# Design review of a minibinder against the DprA winged helix domain-containing protein from Arsenicicoccus

The site posed a problem of mixed chemistry: a mostly helical surface where nonpolar side chains lay beside serines, a glutamine and a glutamate. A binder had to shield the greasy parts from water without burying polar groups unpaired. The target was the DprA winged helix domain-containing protein from Arsenicicoccus, possibly a single domain of it, and the starting binder was a helical protein of 74 residues.

Target sequence: MTASQPASWLGRDLPVLRAVEQLDLTEESTHDLTRVVERCGLPPADVSEALEVLQTLSALRLEQVGGQAPRVGRVTAIGSAMLAIQAESDLAS

Starting binder: SKKERDIKEIKRLLRKVFKLMKLLGVPEERPERIKKRFLKDEYLRKLSEEEVEGFKLWLEIFSKPLENAYKANN

Predicted structure:
Amino acid sequence: MTASQPASWLGRDLPVLRAVEQLDLTEESTHDLTRVVERCGLPPADVSEALEVLQTLSALRLEQVGGQAPRVGRVTAIGSAMLAIQAESDLAS
Amino acid sequence: SKKERDIKEIKRLLRKVFKLMKLLGVPEERPERIKKRFLKDEYLRKLSEEEVEGFKLWLEIFSKPLENAYKANN
């Protein structure tokens, strides 16, 4: 499944972005991948795919340290814009 | 330049999104806050080329469900 499908945004990528935004409120730096998986409740493979899409969209950055699993960076200004626009769209329904 | 073309496309897509929101009944007050923040050249020109491209790609993806919702209701 490619990351360009609309269904991946609503069912996968948006929940992950929201999870990272919530962790940003309680943690001062980057986040463990496991914390993101726990917060959004999606399969780890789906979370990893979502994070790659979100980085491509510049909504967040993944920080690679050696051969370790990447750490999840904070939501960027662009990610915050996406969340704000999505929230307004949600009120239309 | 590519960035300038992408900024033009971002503006087009944002205006499309706001038009669809209005047609779907979102109070204009709420989209106006987004317009004031994200349609400014000052904001868009501060973004890197990668950020501009990412925002453009997201808007392309995001606008599709709004179009579908509009078509389903009309």
């Amino acid at each position: 499944m490619t990351a360009s499908q609309p269904a991946s945004w609503l069912g996968r990528d948006l929940p992950v972005l929201r999870a990272v935004e919530q962790l940003d409120l309680t943690e001062e730096s980057t986040h463990d991948l496991t914390r993101v998986v726990e917060r959004c409740g999606l399969p780890p493979a789906d979370v990893s795919e979502a994070l790659e899409v979100l980085q491509t969209l510049s909504a967040l950055r993944l920080e690679q340290v050696g051969g370790q699993a990447p750490r999840v960076g904070r939501v960027t200004a662009i990610g915050s814009a996406m969340l704000a626009i999505q929230a307004e769209s949600d009120l239309a329904s | 330049s590519k960035k300038e073309r992408d900024i033009k496309e971002i503006k087009r897509l944002l205006r499309k999104v706001f038009k669809l929101m209005k047609l779907l009944g979102v109070p204009e007050e709420r989209p106006e806050r987004i317009k004031k923040r994200f349609l400014k050249d000052e904001y868009l020109r501060k973004l890197s080329e990668e950020e501009v491209e990412g925002f453009k790609l997201w808007l392309e993806i995001f606008s599709k469900p709004l179009e579908n919702a509009y078509k389903a209701n009309n």

All structures were computed, and effects on binding were estimated by scoring the modelled interfaces, not measured. Each candidate was made from the baseline, the best design up to that point. Residues belong to the binder unless marked as the target's.

1. Lys46Ser in helix 3 and Glu53Lys in helix 4 replaced two residues with no steady hold on the target. The candidate came out ahead in the prediction and became the baseline. Neither new residue made steady contact, but the salt bridge to target Glu88 passed from Arg33 to Arg30, and binder Leu57 settled against target Leu57. The benefit was probably indirect and could not be assigned to either replacement.

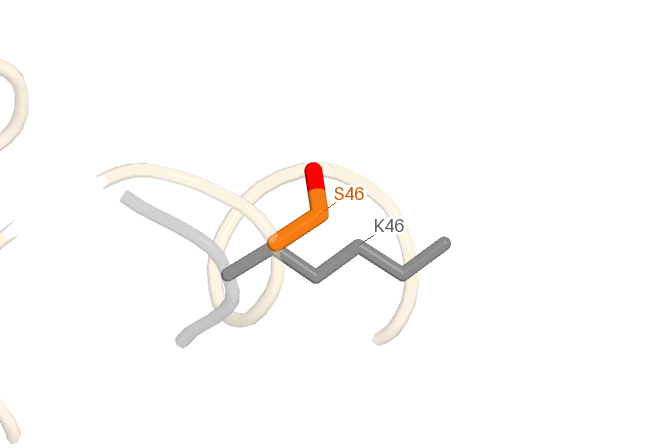
Lys46Ser is shown with the old side chain gray and the new one orange; target residues, blue in close-ups, are too distant to appear here. Each close-up shows one of several predicted models, with close polar atoms joined by dashes; the discussion ignores those that don't recur across predictions.

2. Glu51Lys reversed the charge of a helix 4 residue that lay against target Ile78. The predicted effect was strongly negative. The binder could no longer be placed on the target with confidence. Charge may have mattered, although a contact with nonpolar isoleucine did not explain why.

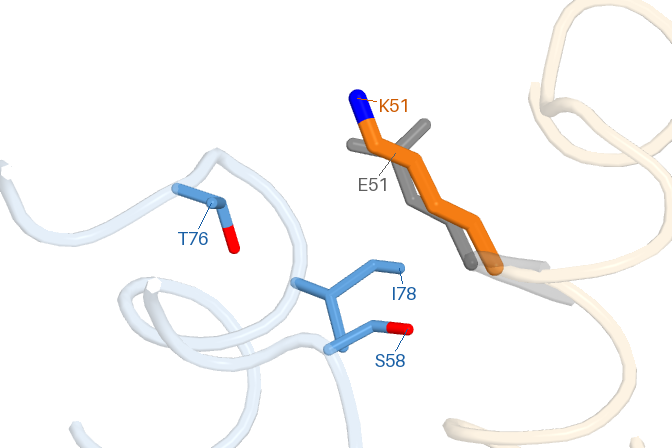
Glu51Lys is shown with target Ser58, Thr76 and Ile78.

3. Phe38Asp put a short acid in place of a helix 2 ring that covered target Ala81, Ala84 and Ile85. This candidate was far inferior by the score. The aspartate only grazed target Ala77, Ser80 and Ala81, and the losses included the Arg30 salt bridge and the backbone hydrogen bond between Glu50 and target Ser58. A carboxylate was probably a poor cover for this nonpolar patch.

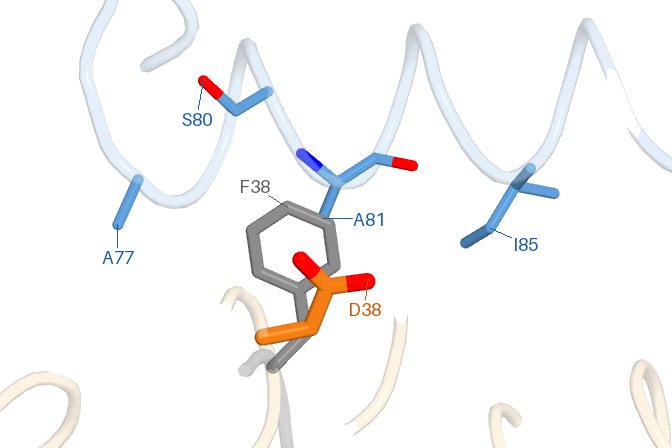
Phe38Asp is shown with target Ala77, Ser80, Ala81 and Ile85, with the old binder laid onto the new pose.

4. Arg30Lys was combined with Glu51Lys. Arg30 had touched target Leu91 and formed a salt bridge with target Glu88, while Glu51 had rested on target Ile78. The pair came out far behind in the prediction, and no reliable arrangement of the complex emerged. Glu51Lys had done the same alone, so the result said little about lysine at position 30.

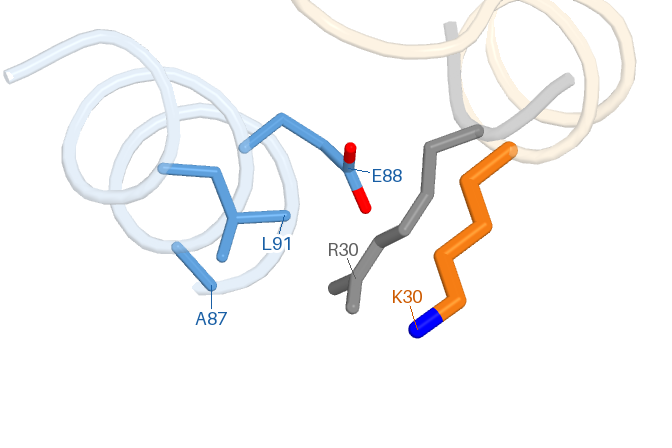
Arg30Lys is shown with target Ala87, Glu88 and Leu91.

5. Tyr43Phe removed the hydroxyl from a helix 3 ring that lightly brushed target Ala77, Ile78 and Ala81. The predicted effect was positive, and the replacement was carried forward. Phe43 kept only a faint contact with target Ala77. A less polar ring may have suited this nonpolar edge, but no new contact accounted for the gain.

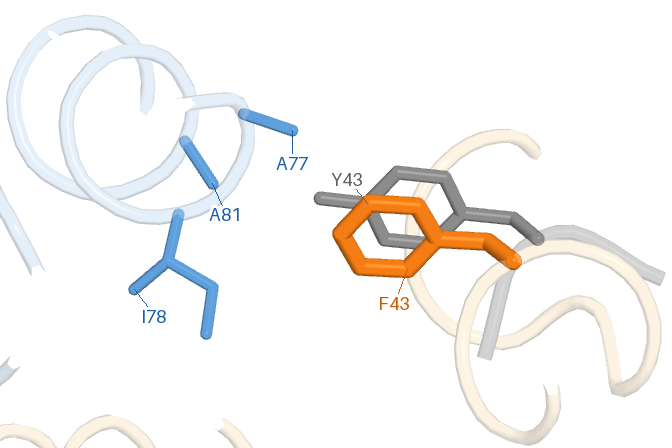
Tyr43Phe is shown with target Ala77, Ile78 and Ala81.

6. Val26Ile enlarged a loop residue that touched target Leu91 and Ala92, while Phe38Gln replaced the ring over target Ala81, Ala84 and Ile85. By the score, the result was far inferior. Ile26 met target Ser89 and Ala92, and Gln38 retained only target Ala81. The replacements were not separated, but the result resembled that of Phe38Asp, suggesting that position 38 needed a broad nonpolar side chain.

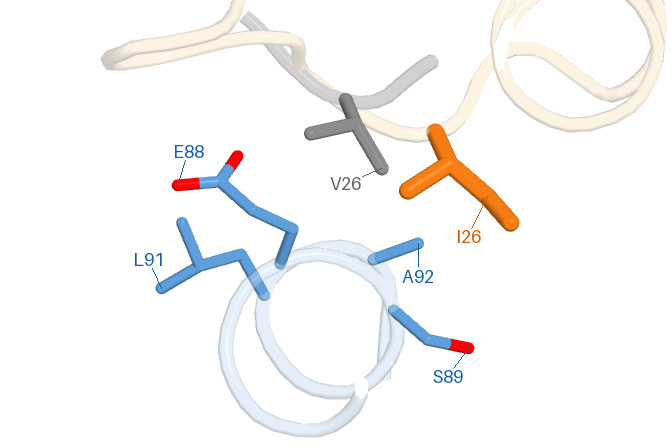
Val26Ile is shown with target Glu88, Ser89, Leu91 and Ala92.

7. Met21His changed a helix 1 residue lying on target Glu88 and Ser89, and Gly54Val added a side chain where helix 4 skimmed target Thr56, Leu57 and Met82. The prediction put this candidate far behind. His21 formed a hydrogen bond to target Ser89 and Val54 reached target Leu57, but Phe38 left target Ile85, Glu50 lost its hydrogen bond and binder Leu57 lost its contact. Either replacement might have shifted how the binder sat.

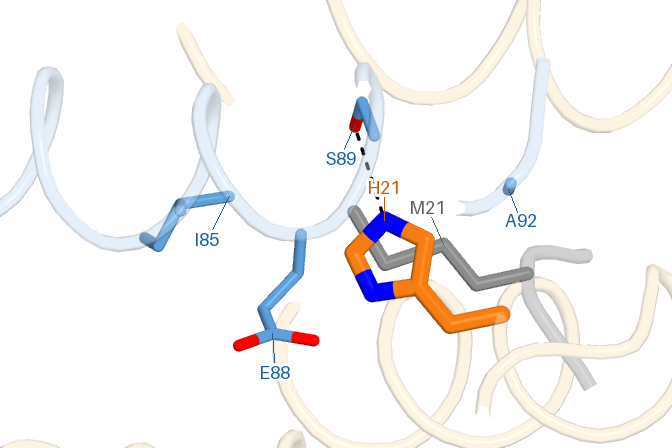
Met21His is shown with target Ile85, Glu88, Ser89 and Ala92.

8. Trp58Ala cut back a helix 4 side chain that contacted target Trp9, Leu57, Met82 and Ile85. The predicted effect was large and negative, and the binder's position became uncertain. The indole had spanned nonpolar residues from widely separated parts of the target chain, and it probably served as an anchor in a way that a methyl group could not.

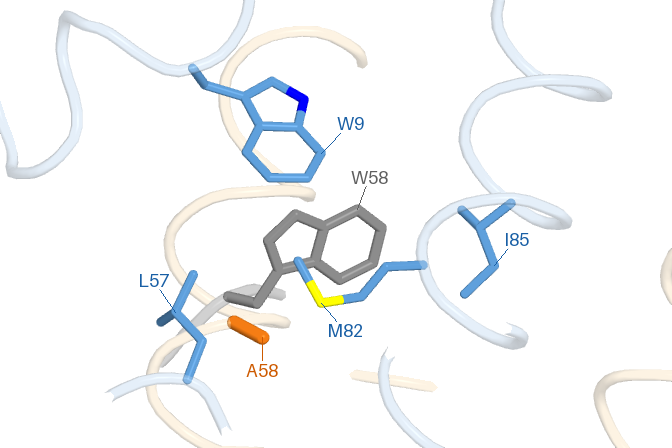
Trp58Ala is shown with target Trp9, Leu57, Met82 and Ile85.

9. Arg30Met removed the charge from a helix 2 residue that, in this baseline, only just reached target Glu88. The candidate was inferior by the score, even though methionine packed against target Glu88 and Leu91. A positive charge near the glutamate was perhaps worth more than the added packing.

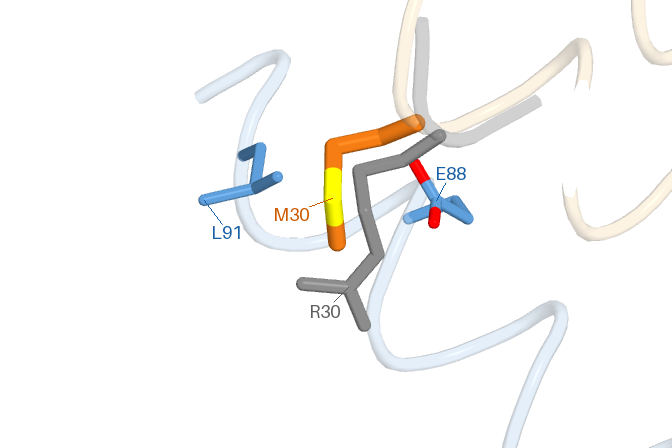
Arg30Met is shown with target Glu88 and Leu91.

10. Phe62Leu substituted a smaller, branched side chain for a helix 4 ring seated on target Ile85, Gln86 and Ser89. It came out far behind in the prediction. Leucine scarcely reached those residues, Phe38 slipped off target Ala84, and the Glu50 hydrogen bond disappeared. New contacts from Phe18 and Leu24 did not compensate. Nonpolar character apparently was not enough without the ring's reach and flat face.

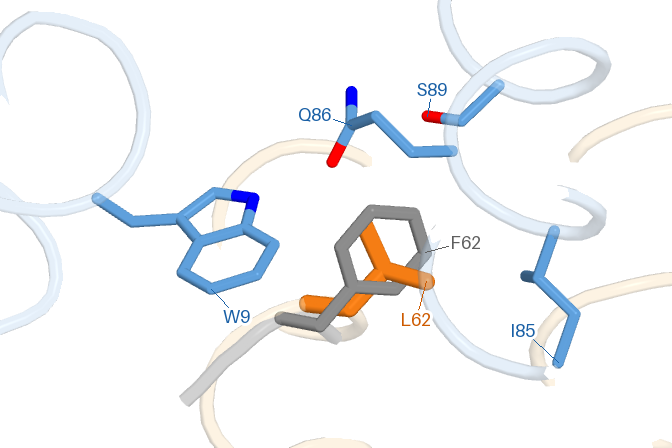
Phe62Leu is shown with target Trp9, Ile85, Gln86 and Ser89.

11. Leu57Phe enlarged the helix 4 residue that leaned on the target's own Leu57. The score rated it far inferior. The ring kept that contact and Phe18 gained one with target Ile85, but Glu50 lost its bond to target Ser58 and Glu51 left target Ile78. The extra bulk may have lifted the start of helix 4 away.

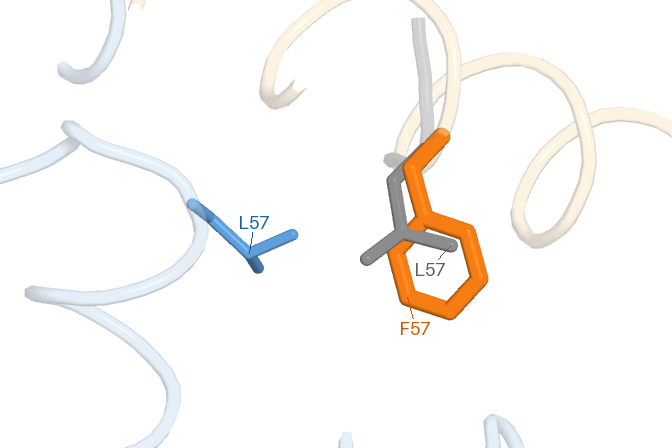
Binder Leu57Phe is shown with target Leu57.

12. Val52Ala trimmed a helix 4 residue that had no consistent target contact. This candidate was superior by the score and became the baseline. Ala52 also stayed off the target, while Phe18 came to rest on target Ile85. Alanine generally favors helices more than valine does, so a steadier helix or a small internal adjustment was a plausible cause.

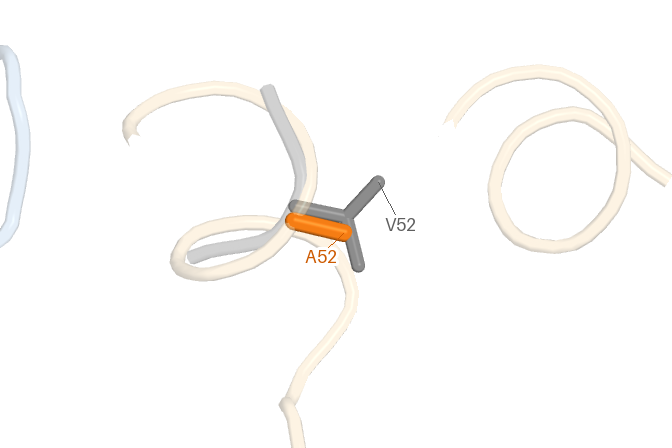
Val52Ala is shown, with no target residue near enough to draw.

13. Ile34Val shortened a helix 2 residue touching target Glu88, and Pro65Val replaced a helix 4 proline that lacked steady target contact. Together they had a positive predicted effect, and both were kept. Val34 stayed on target Glu88, while Val65 engaged target Pro6, Trp9 and Leu10. Phe62 also reached target Trp9, although Ile61 left target Pro6. Wider nonpolar coverage and removal of a helix-distorting proline were likely contributors, but neither replacement was tried alone.

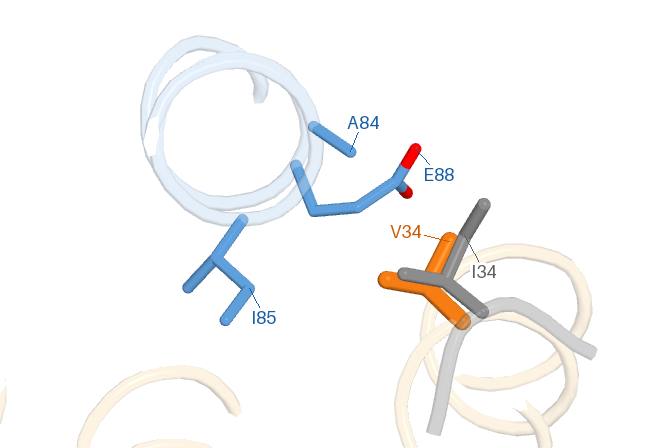
Ile34Val is shown with target Ala84, Ile85 and Glu88.

14. Leu57Ile moved the branch point of a side chain that by then only brushed target Leu57. The prediction came out about level, so the baseline stood. Isoleucine made firmer contact with the same residue. Set beside Leu57Phe, this suggested that the position tolerated a change of shape more readily than added size.

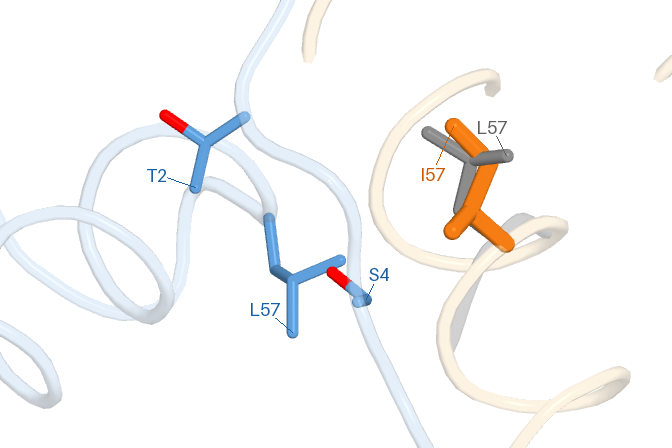
Binder Leu57Ile is shown with target Thr2, Ser4 and Leu57.

15. Leu14Gly removed a helix 1 side chain in marginal contact with target Ile85. The predicted effect was roughly neutral, and the replacement was not adopted. Glycine made no steady contact, Phe18 and Phe38 left target Ile85, and the Arg30 salt bridge opened. Meanwhile, Phe43 met target Ile78 and Ile61 met target Leu57, so gains and losses may have cancelled.

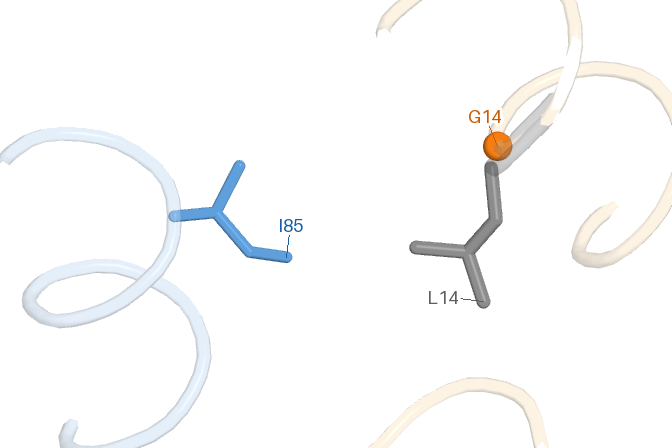
Leu14Gly is shown with target Ile85.

16. Arg30Lys altered the salt-bridge partner of target Glu88, and Phe55Leu reduced a helix 4 residue covering target Ile78, Ala81 and Ile85. The candidate was comparable by the score, leaving the baseline unchanged. Lys30 lay against target Glu88 and formed a hydrogen bond to the backbone of target Asp90, whereas Leu55 held only target Ile78. Either both changes were tolerated or the new bond offset the lost packing.

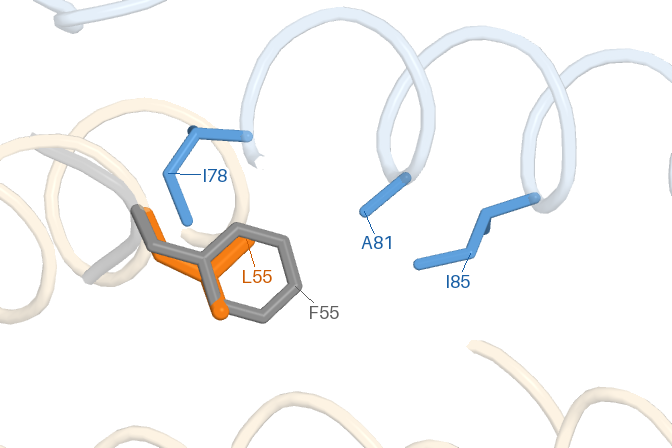
Phe55Leu is shown with target Ile78, Ala81 and Ile85.

17. Phe62Asn placed a small amide where the ring had contacted target Trp9, Ile85, Gln86 and Ser89. A strongly negative predicted effect followed. Asparagine made only glancing contact with the last three, and Val65 lost target Leu10. As with leucine at this position, the likely cost was space left unfilled.

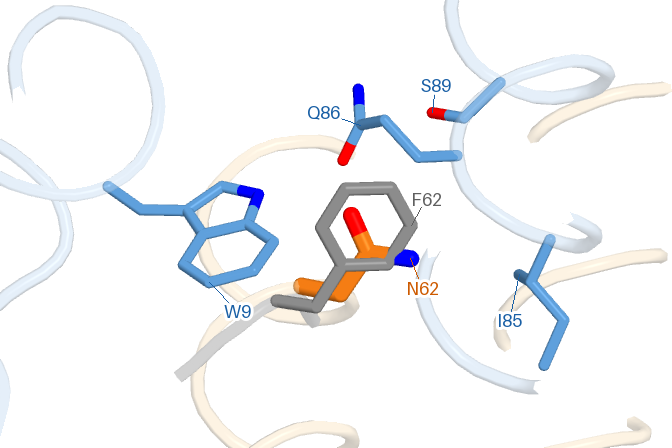
Phe62Asn is shown with target Trp9, Ile85, Gln86 and Ser89.

18. Val17Leu and Met21Glu both changed helix 1, where Val17 had grazed target Ile85 and Met21 had lain across target Ile85, Glu88 and Ser89. The pair came out behind in the prediction. Leu17 remained peripheral, and Glu21 kept only target Ser89, with a hydrogen bond. Reduced packing and repulsion from target Glu88 were plausible causes, though Val17Leu could have contributed.

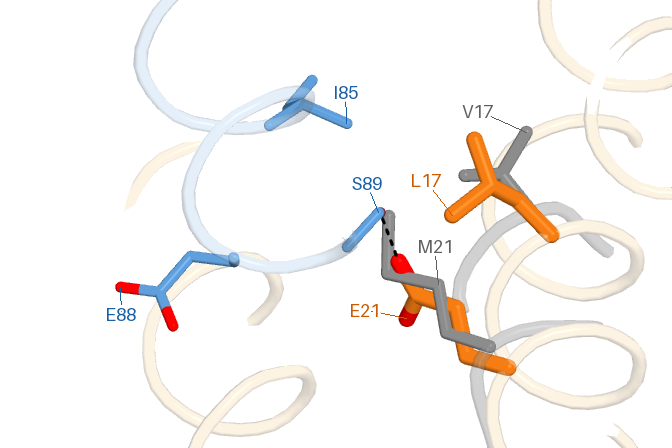
Met21Glu and Val17Leu are shown with target Ile85, Glu88 and Ser89.

19. Ile61Val and Phe62Leu shrank neighbors on helix 4. Ile61 had touched target Ser4, and Phe62 had covered target Trp9, Ile85, Gln86 and Ser89. This candidate was far inferior by the score. Val61 contacted target Ser4 and Trp9, but Leu62 again hardly reached the surface. Phe62Leu had been very costly alone and was the probable cause here.

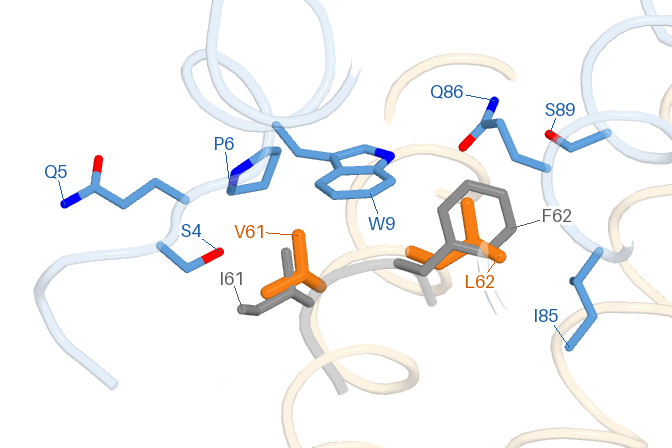
Ile61Val and Phe62Leu are shown with target residues including Ser4, Trp9, Ile85, Gln86 and Ser89.

The best design was candidate 13, which carried Ile34Val, Tyr43Phe, Lys46Ser, Val52Ala, Glu53Lys and Pro65Val. It came out far ahead of the starting binder, with a confidently predicted interface.

Final binder: SKKERDIKEIKRLLRKVFKLMKLLGVPEERPERVKKRFLKDEFLRSLSEEEAKGFKLWLEIFSKVLENAYKANN

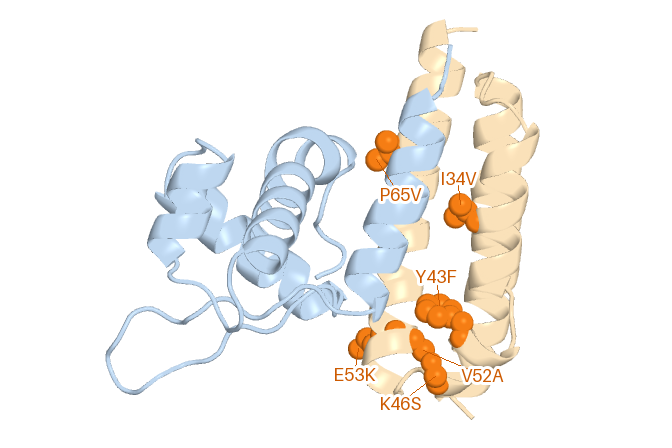
The whole final complex is shown with the target pale blue, the binder pale orange and the side chains that differ from the start as orange spheres.

The predictions favored a broad aromatic surface around target Ile85. Trp58 linked that residue to target Trp9, Leu57 and Met82, Phe62 extended the cover to target Gln86 and Ser89, and Phe38 lay over target Ala81 and Ala84. Every candidate with a smaller or more polar residue at one of these positions fell far behind. Phe55 appeared more forgiving, although leucine was tried there only alongside Arg30Lys.

Around this core, the predictions favored a positive side chain at position 30 near target Glu88, glutamate over lysine at 51, and leucine or isoleucine over phenylalanine at 57. Paired replacements gave less certain support to methionine at 21 and to valine at 65, facing target Pro6, Trp9 and Leu10. Several of the poorest candidates lost the backbone hydrogen bond between Glu50 and target Ser58, which argued against crowding that part of helix 4. Overall, the predictions favored keeping the aromatic core intact and making modest changes at its edges and away from the contact surface.